# Antibody variants against a DUF4404 family protein

The target is a DUF4404 family protein, possibly a single domain of it, and the binder is an antibody Fv. The site spans helical surfaces and adjoining loops, with several arginines and an aspartate on offer.

Target sequence: MALENLQDASETLEQAAADAEDDEIRERITTQAEQLGKLAERERGPDHGRLARHMHALQDLVDDTDGDLAAQIDDALASVRAYRETVSGV

Starting design: VH: QVQLQQSGPRLVRPSQTLSLTCAISGDSIGSSFIWWSWIRQSPSRGLEWLGRTLYREGRYNYYAVSVKSRITVNPDTSRNQFTLQLNSVTPEDTALYYCARDDDDDGFSYWFAYWGQGTLVTVSS VL: QSALTQPASVSGSPGQSITISCTGTSSDIGADNFVSWYQQHPDKAPKVLLYDVSKRPSGVSSRFSGSKSGNTASLTISGLQAEDQADYHCSSYADVGTYVFGGGTKLTVL

The two are predicted to dock like this:
């Protein structure tokens, strides 16, 4: 359930990377997708500091993009935020 | 060239609070997503991780279960240092205390690349 | 309690290879690759040798190598030298946000 949100974020970012035209933006998106996907596969979820790092990077990507691409990245950010709220609840 | 310089008293009485400071040079606390840890070493327990702090877009702390009820680790961005407070000490808290940079540069690595010089703290009457 | 298990001591002769084990639970070792190793000479702070099971920081000799199988991580020192005589500690990222250490291994070079 909770790790599913990280997997959803990773899959959303993979699609966003495929749609990105700028090589630098695509590489940044791909890095976040890969890292979040690896976290979703692990037995233990990431700590709050790790999540804050990813949320910061995703927010920077939203700020550096526009249109449909920014919306896709923002959807992934929302999924990471949703996961983080489940960690705070514990 | 990150360097960690420790300071604090070497003798603490039972039931008092142990307080140590770690001053950082070559890096800035609070300007990155880097954790800062305290670790101690004794003959009976070996190395024991105590706790960590991060100050970036919020403050985050994690503590070892064995000391969780007595420990506080605080960042001080204005002095570029972080502190350990351990309340209600007993002779079992006698140890060599280290601060360390908790290196997580790529988000997948968890290790201590930089260590302070160590401070031997004796808890005795 | 959730400390990682290392042999208390190990010995070898110059030129030989030795291996130090570090065993934990599936949660502490088996599930992830967050094992690190530290060398500590007398009266010195620990110095990192390996992280992420097998990665060496810049400046660490290739004589130090690491591996993991199941719930056991291993540090191997090849071409043993007198200056390798030290204490060796393993560590892992354990519960979310926390670390555990092994009990340490004293290596004697005979």
């Amino acid at each position: 359930m909770a790790l599913e949100n990280l997997q959803d974020a990773s899959e959303t970012l993979e699609q966003a990377a495929a749609d990105a035209e700028d090589d630098e933006i695509r590489e940044r998106i791909t890095t976040q997708a890969e890292q979040l996907g690896k976290l979703a596969e692990r037995e233990r979820g990431p700590d709050h500091g790790r999540l804050a790092r990813h949320m910061h990077a995703l927010q920077d990507l939203v700020d550096d993009t526009d249109g449909d691409l920014a919306a896709q990245i923002d959807d992934a950010l929302a999924s990471v935020r949703a996961y983080r709220e489940t960690v705070s609840g514990v | 060239q990150v360097q960690l310089q420790q300071s604090g008293p070497r003798l603490v009485r039972p039931s008092q609070t142990l307080s140590l400071t770690c001053a950082i040079s070559g890096d800035s606390i609070g300007s990155s997503f880097i954790w800062w840890s305290w670790i101690r070493q004794s003959p009976s327990r070996g190395l024991e991780w105590l706790g960590r702090t991060l100050y970036r877009e919020g403050r985050y702390n994690y503590y070892a279960v064995s000391v969780k009820s007595r420990i506080t680790v605080n960042p001080d961005t204005s002095r570029n240092q972080f502190t350990l407070q351990l309340n209600s000490v007993t002779p079992e808290d006698t140890a060599l205390y280290y601060c360390a940079r908790d290196d997580d540069d790529d988000g997948f690595s968890y290790w201590f690349a930089y260590w302070g010089q160590g401070t031997l703290v004796t808890v005795s009457s | 309690q959730s400390a990682l298990t290392q042999p208390a001591s190990v010995s070898g002769s110059p030129g030989q290879s030795i291996t130090i084990s570090c065993t934990g639970t599936s949660s502490d070792i088996g599930a992830d690759n967050f094992v690190s190793w530290y060398q500590q000479h007398p009266d010195k702070a620990p110095k990192v040798l390996l992280y992420d099971v097998s990665k060496r920081p810049s400046g660490v000799s290739s004589r130090f190598s690491g591996s993991k199988s199941g719930n056991t991580a291993s540090l191997t020192i090849s071409g043993l030298q007198a200056e390798d005589q030290a204490d060796y500690h393993c560590s892992s990222y354990a519960d979310v946000g926390t670390y555990v250490f092994g009990g340490g291994t004293k290596l004697t070079v005979l």

All structures here, and all gains, losses and neutral effects, are computed rather than measured. Numbering runs sequentially along each chain, without an antibody scheme. Antibody residues are marked VH or VL; unmarked residues belong to the target.

## 1. VL Asp95→Gly

VL Asp95→Gly, in CDR-L3, is predicted to bind far worse than the starting design. The aspartate only grazes Arg44, and the variant cannot be placed reliably on the target, so contacts do not explain the loss.

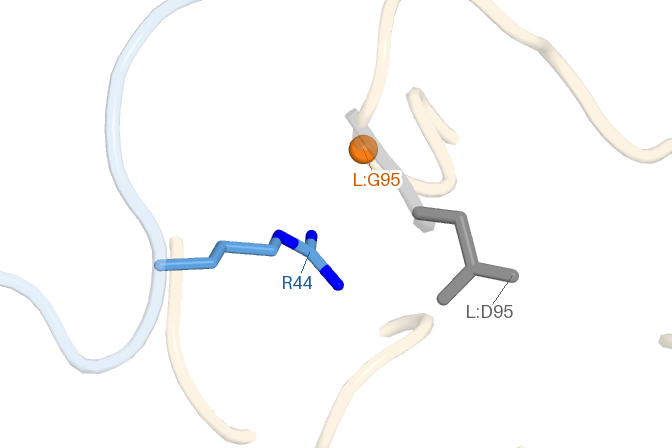
VL Asp95→Gly near Arg44, with the old side chain gray, the new residue orange and the target blue. Here and below, any dashes link polar atoms that lie close in one sampled model; only those that persist from model to model count as bonds in the text.

## 2. VH Trp35→Glu

In CDR-H1, VH Trp35→Glu is predicted to be deleterious. The indole lies against Gly49, where the absence of a side chain lets a ring approach the helix closely. Glutamate probably covers that surface poorly, though its modelled complex is too uncertain to tell.

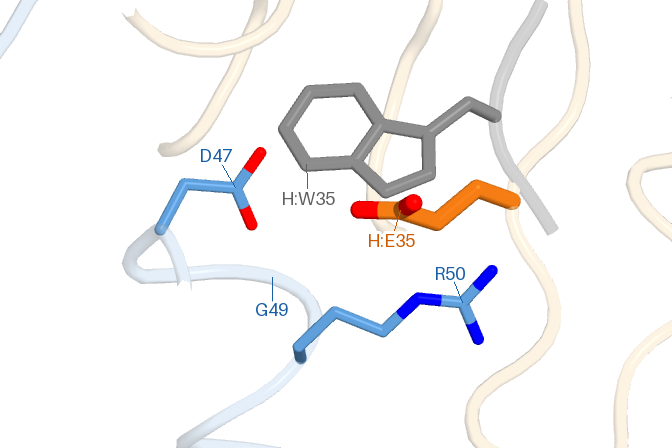
VH Trp35→Glu beside Asp47, Gly49 and Arg50.

## 3. VH Tyr110→Glu

Predicted binding is about unchanged with VH Tyr110→Glu, in CDR-H3. Tyrosine skims Asp47 and Arg50, whereas glutamate forms a salt bridge with Arg50 but sits near the like charge of Asp47. Attraction and repulsion may cancel, and the mutation is not kept.

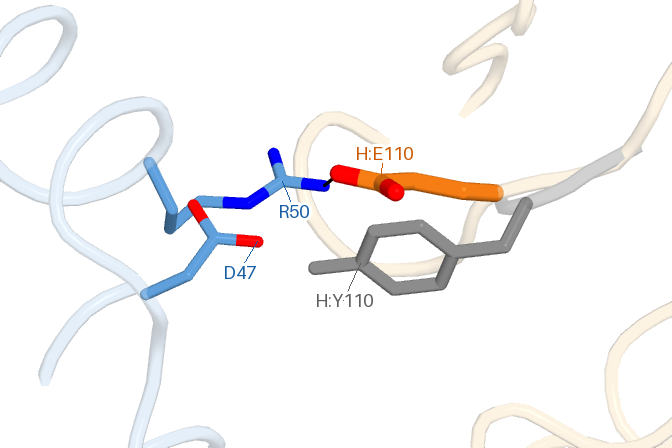
VH Tyr110→Glu with Asp47 and Arg50.

## 4. VL Asp32→Tyr, Val96→Tyr and Gly97→Ser

Together, VL Asp32→Tyr, VL Val96→Tyr and VL Gly97→Ser make predicted binding much weaker. Originally VL Asp32 rests against Arg42, VL Val96 meets Asp47, and VL Gly97 brushes that same aspartate. The larger residues may crowd the target loop, but there is no dependable model and no way to apportion blame.

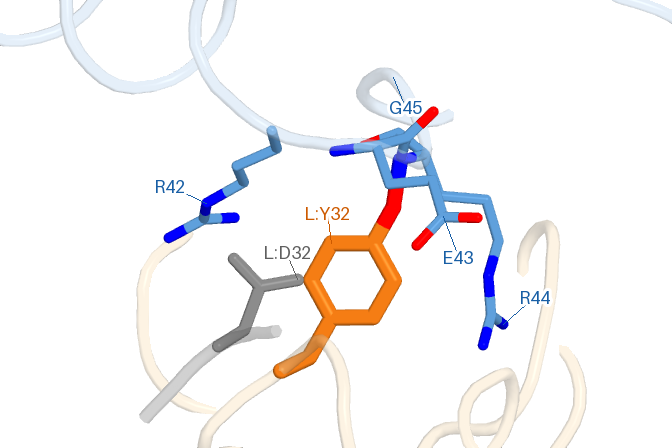
VL Asp32→Tyr alongside Arg42, Glu43, Arg44 and Gly45.

## 5. VH Phe108→Gly with VL Phe34→Tyr and Val96→Tyr

The variant combining VH Phe108→Gly, VL Phe34→Tyr and VL Val96→Tyr is predicted to bind worse. Removing the VH ring gives up packing against Gln35, Lys38 and Arg42. VL Tyr34 stays against Arg42 and adds a hydrogen bond, while VL Tyr96 covers Gly45 and Pro46 instead of Asp47. Their separate effects are unresolved here.

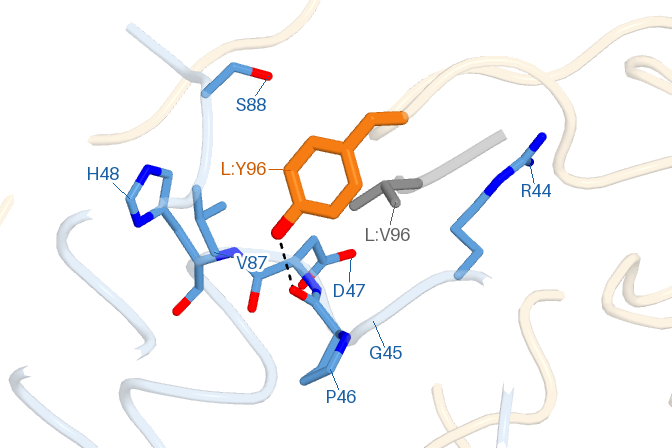
VL Val96→Tyr among target residues including Arg44, Gly45, Pro46 and Asp47.

## 6. VL Val96→Tyr

On its own, VL Val96→Tyr is predicted to be deleterious. Tyrosine trades valine's contact with Asp47 for packing and a hydrogen bond with Arg44, while VL Ser27 and VL Ala94 lose their backbone hydrogen bonds to that arginine. The ring seems to disturb an existing network, which may also have hurt variants 4 and 5.

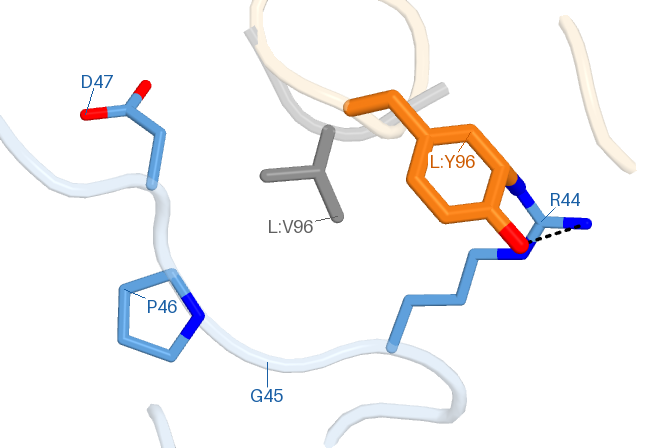
VL Val96→Tyr by the stretch from Arg44 to Asp47.

## 7. VH Gly107→Leu

VH Gly107→Leu, in CDR-H3, is predicted to bind better. Glycine offers a backbone hydrogen bond to Arg50; leucine nestles among Gln35, Lys38, Leu39 and Arg50, and VH Asp106 takes over the backbone bond. Burying nonpolar surface against Leu39 and the aliphatic stems of its neighbours plausibly helps in this version of the loop. This becomes the best design so far.

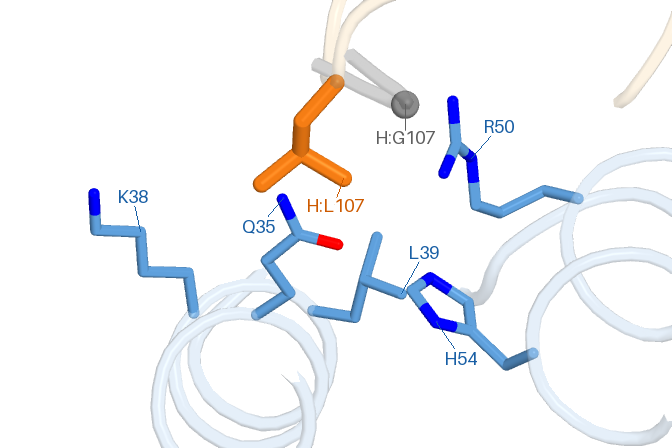
VH Gly107→Leu with Gln35, Lys38, Leu39, Arg50 and His54.

## 8. VL Asp95→Tyr

With VL Asp95→Tyr, predicted binding is weaker than for variant 7. Neither side chain makes more than glancing contact with Arg44. VH Asp106 loses its backbone bond to Arg50, but nothing local accounts for the result.

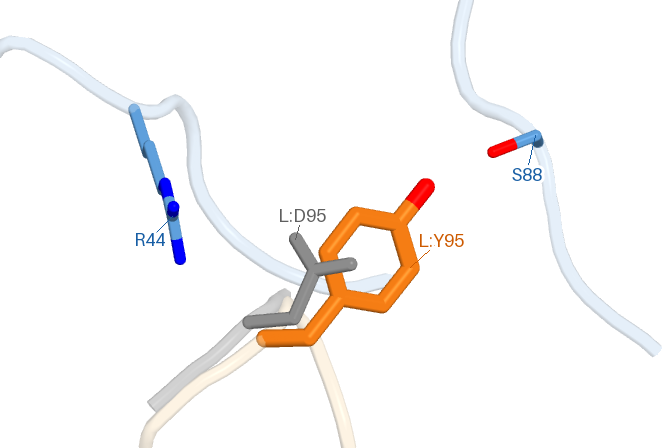
VL Asp95→Tyr near Arg44 and Ser88.

## 9. VH Arg56→Ser

The CDR-H2 mutation VH Arg56→Ser is predicted to be strongly deleterious. Arginine only brushes His56 here, and serine scarcely reaches Ala52. Farther off, VH Asp106 lets go of Arg50, and VL Asp32 loses Arg42 and the Arg44 backbone, suggesting a change in how the whole Fv sits.

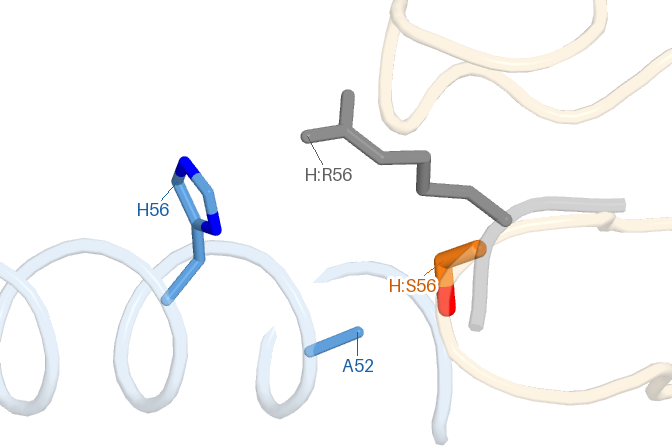
VH Arg56→Ser beside Ala52 and His56.

## 10. VL Tyr93→Glu

Predicted binding is stronger with VL Tyr93→Glu, in CDR-L3. Tyrosine's hydrogen bond to Asp47 gives way to a backbone hydrogen bond with Arg44, and VH Asp106 gains a salt bridge to Arg53. The new carboxylate lies close to Asp47, but the neighbouring arginines probably outweigh that repulsion. It joins VH Leu107 in the best design so far.

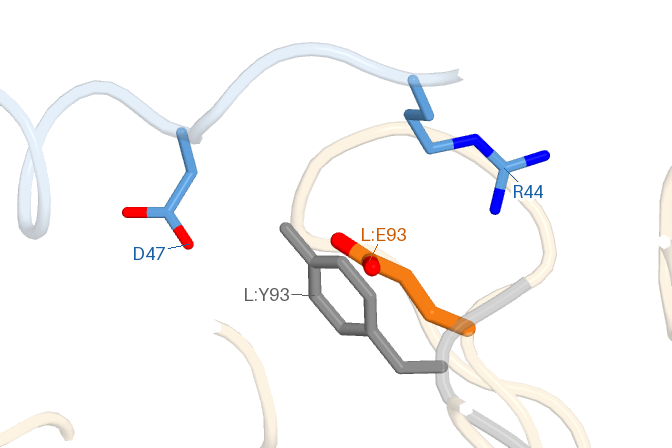
VL Tyr93→Glu with Arg44 and Asp47.

## 11. VH Phe108→Gly

Taken alone, VH Phe108→Gly is predicted to be neutral relative to variant 10. The ring's packing against Lys38, Leu39 and Arg42 goes, as does the backbone bond from VH Leu107 to Arg50, while VH Trp35 gains a hydrogen bond to Asp47. A well-packed side chain can apparently be dispensable. Variant 10 remains the best design so far.

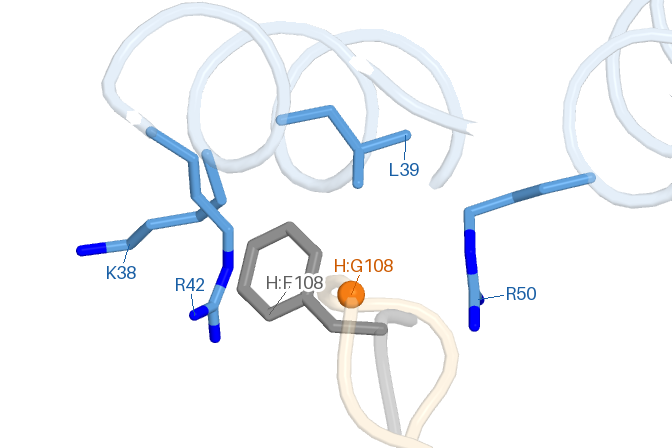
VH Phe108→Gly near Lys38, Leu39, Arg42 and Arg50.

## 12. VH Phe33→Leu and Asn61→His with VL Asn33→Glu

A variant carrying VH Phe33→Leu, VH Asn61→His and VL Asn33→Glu is predicted to bind far worse. Phenylalanine spans Ala52, Arg53 and His56, while leucine retains only Arg53. The other mutated positions go from no steady contact to marginal ones, and VH Asp104 loses its salt bridge to Arg50. Reduced coverage of the helix is a reasonable suspect, though it is not tested alone.

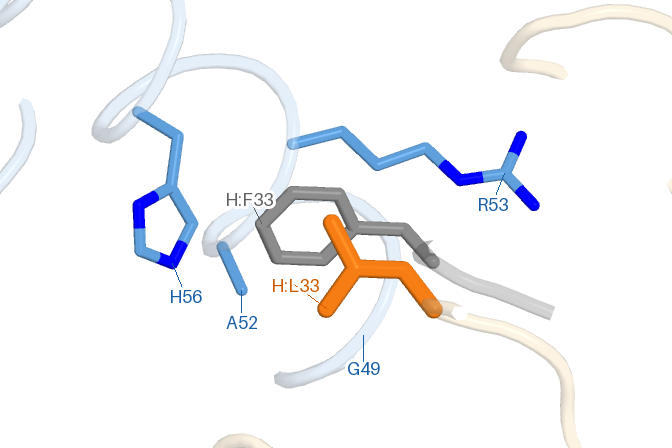
VH Phe33→Leu with Gly49, Ala52, Arg53 and His56.

## 13. VH Leu54→Thr and Tyr60→Asp with VL Ala94→Lys

Combining VH Leu54→Thr, VH Tyr60→Asp and VL Ala94→Lys is predicted to be highly deleterious. Beforehand, VH Tyr60 lies against His48, Ala52 and Arg84 and hydrogen-bonds to the last; VH Leu54 grazes Gly49, and the VL Ala94 backbone bonds to Arg44. Losing the ring or placing lysine near an arginine could each hurt, but no trustworthy complex emerges.

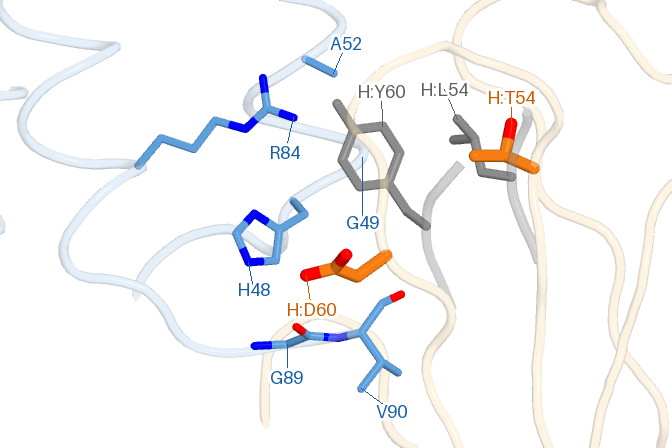
VH Tyr60→Asp and VH Leu54→Thr, laid onto the earlier design's pose, near His48, Gly49, Ala52 and Arg84.

## 14. VH Leu107→Gly and Phe108→Gly with VL Asp95→Gly

With VH Leu107→Gly, VH Phe108→Gly and VL Asp95→Gly, the Fv is predicted to bind better than variant 10. CDR-H3 sheds its hydrophobic packing around Lys38 and some salt bridges, but makes backbone hydrogen bonds from VH Gly108 to Arg42 and from VH Asp105 to Arg50. VH Trp35 bonds to Asp47, VH Leu54 settles against Gly49, and VL Gly95 stays peripheral.

Adjacent glycines may let the loop adopt a different fit. Context evidently matters: singly, in earlier backgrounds, glycine is predicted to be worse than leucine at VH 107, neutral at VH 108 and strongly deleterious at VL 95. No one mutation can take the credit, and all three pass into the best design so far.

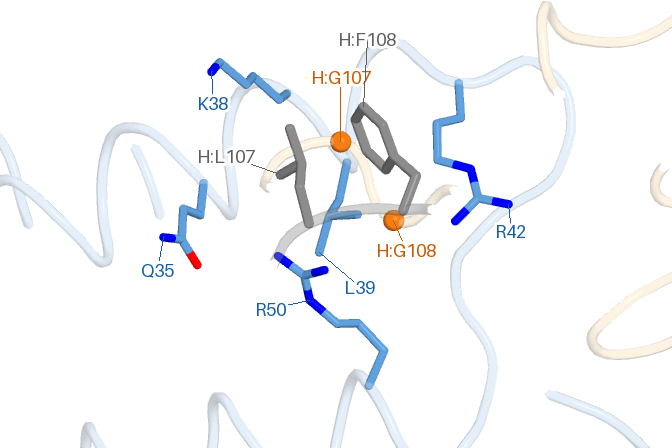
VH Leu107→Gly and VH Phe108→Gly with Gln35, Lys38, Leu39, Arg42 and Arg50.

## 15. VH Arg56→Ser with VL Ser27→Glu and Gly95→Leu

VH Arg56→Ser, VL Ser27→Glu and VL Gly95→Leu together leave predicted binding much weaker than for variant 14. The VL positions meet Arg44 much as before. His56, however, loses its hydrogen bond from VH Arg56 and its contacts with VH Glu57, and new CDR-H3 salt bridges do not appear to compensate. Variant 9 makes VH Ser56 a likely contributor.

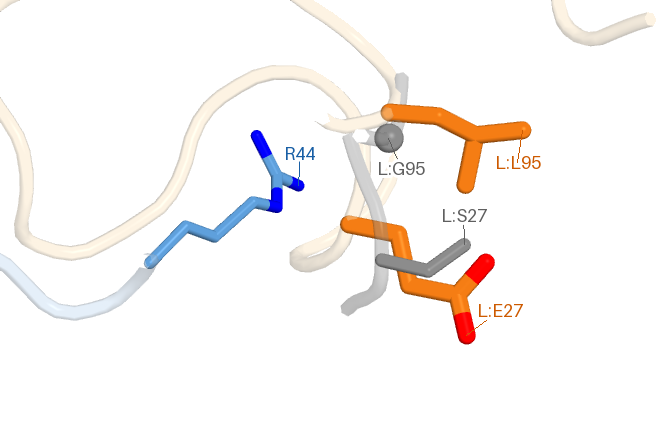
VL Ser27→Glu and VL Gly95→Leu around Arg44.

## 16. VL Asp32→Met

In CDR-L1, VL Asp32→Met is predicted to bind far worse. Aspartate hydrogen-bonds to the backbone of Glu43 and Arg44, whereas methionine simply leans on Arg42 and Arg44. VH Asp106 also loses its salt bridge to Lys38. Nonpolar contact seems a poor substitute for a carboxylate gripping the loop's backbone.

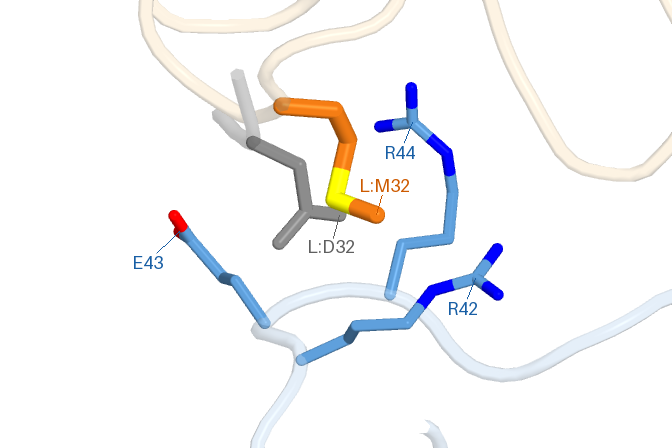
VL Asp32→Met beside Arg42, Glu43 and Arg44.

## The overall best design

Variant 14 is the overall best and is predicted to bind far better than the start. It differs by VH Phe108→Gly, VL Tyr93→Glu and VL Asp95→Gly, with VH 107 back at glycine. In its confidently modelled interface, VL Glu93 forms salt bridges with Arg42 and Arg44.

Final design: VH: QVQLQQSGPRLVRPSQTLSLTCAISGDSIGSSFIWWSWIRQSPSRGLEWLGRTLYREGRYNYYAVSVKSRITVNPDTSRNQFTLQLNSVTPEDTALYYCARDDDDDGGSYWFAYWGQGTLVTVSS VL: QSALTQPASVSGSPGQSITISCTGTSSDIGADNFVSWYQQHPDKAPKVLLYDVSKRPSGVSSRFSGSKSGNTASLTISGLQAEDQADYHCSSEAGVGTYVFGGGTKLTVL

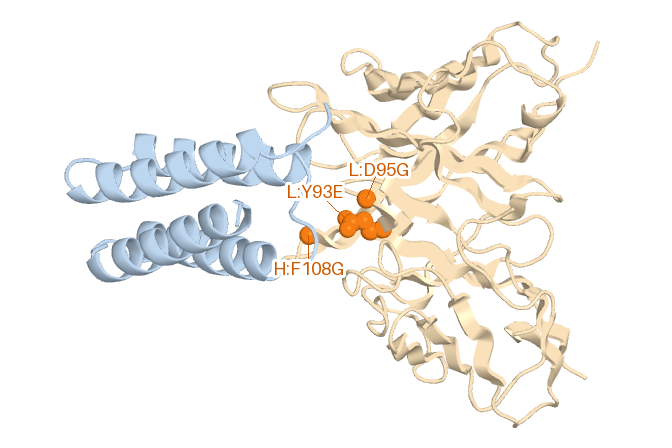
The whole final complex, with the target pale blue, the binder pale orange and side chains that differ from the start as orange spheres.

## What this target wants

The predictions favor well-placed acidic residues facing the basic surface: VL Glu93 at Arg42 and Arg44, and VL Asp32 at the adjoining backbone. In the final model, VH Asp104 and VH Asp106 likewise pair with Arg53 and Lys38. Asp47 takes hydrogen bonds from VH Trp35 and VH Tyr110, and may offset the benefit of an acid nearby.

Along the helix from His48 to His56, they favor retaining VH Arg56 and the aromatic VH Trp35. VH Phe33 and VH Tyr60 also look worth keeping, although that evidence comes from combined mutations. CDR-H3 can use leucine packing at VH 107, but the best prediction has glycines at VH 107, VH 108 and VL 95 together, alongside VL Glu93.

The changes to avoid, on these predictions, are tyrosine at VL 95 or in place of the compact VL Val96, methionine at VL 32, glutamate at VH 35, serine at VH 56, and glycine at VL 95 as a lone change to the starting design.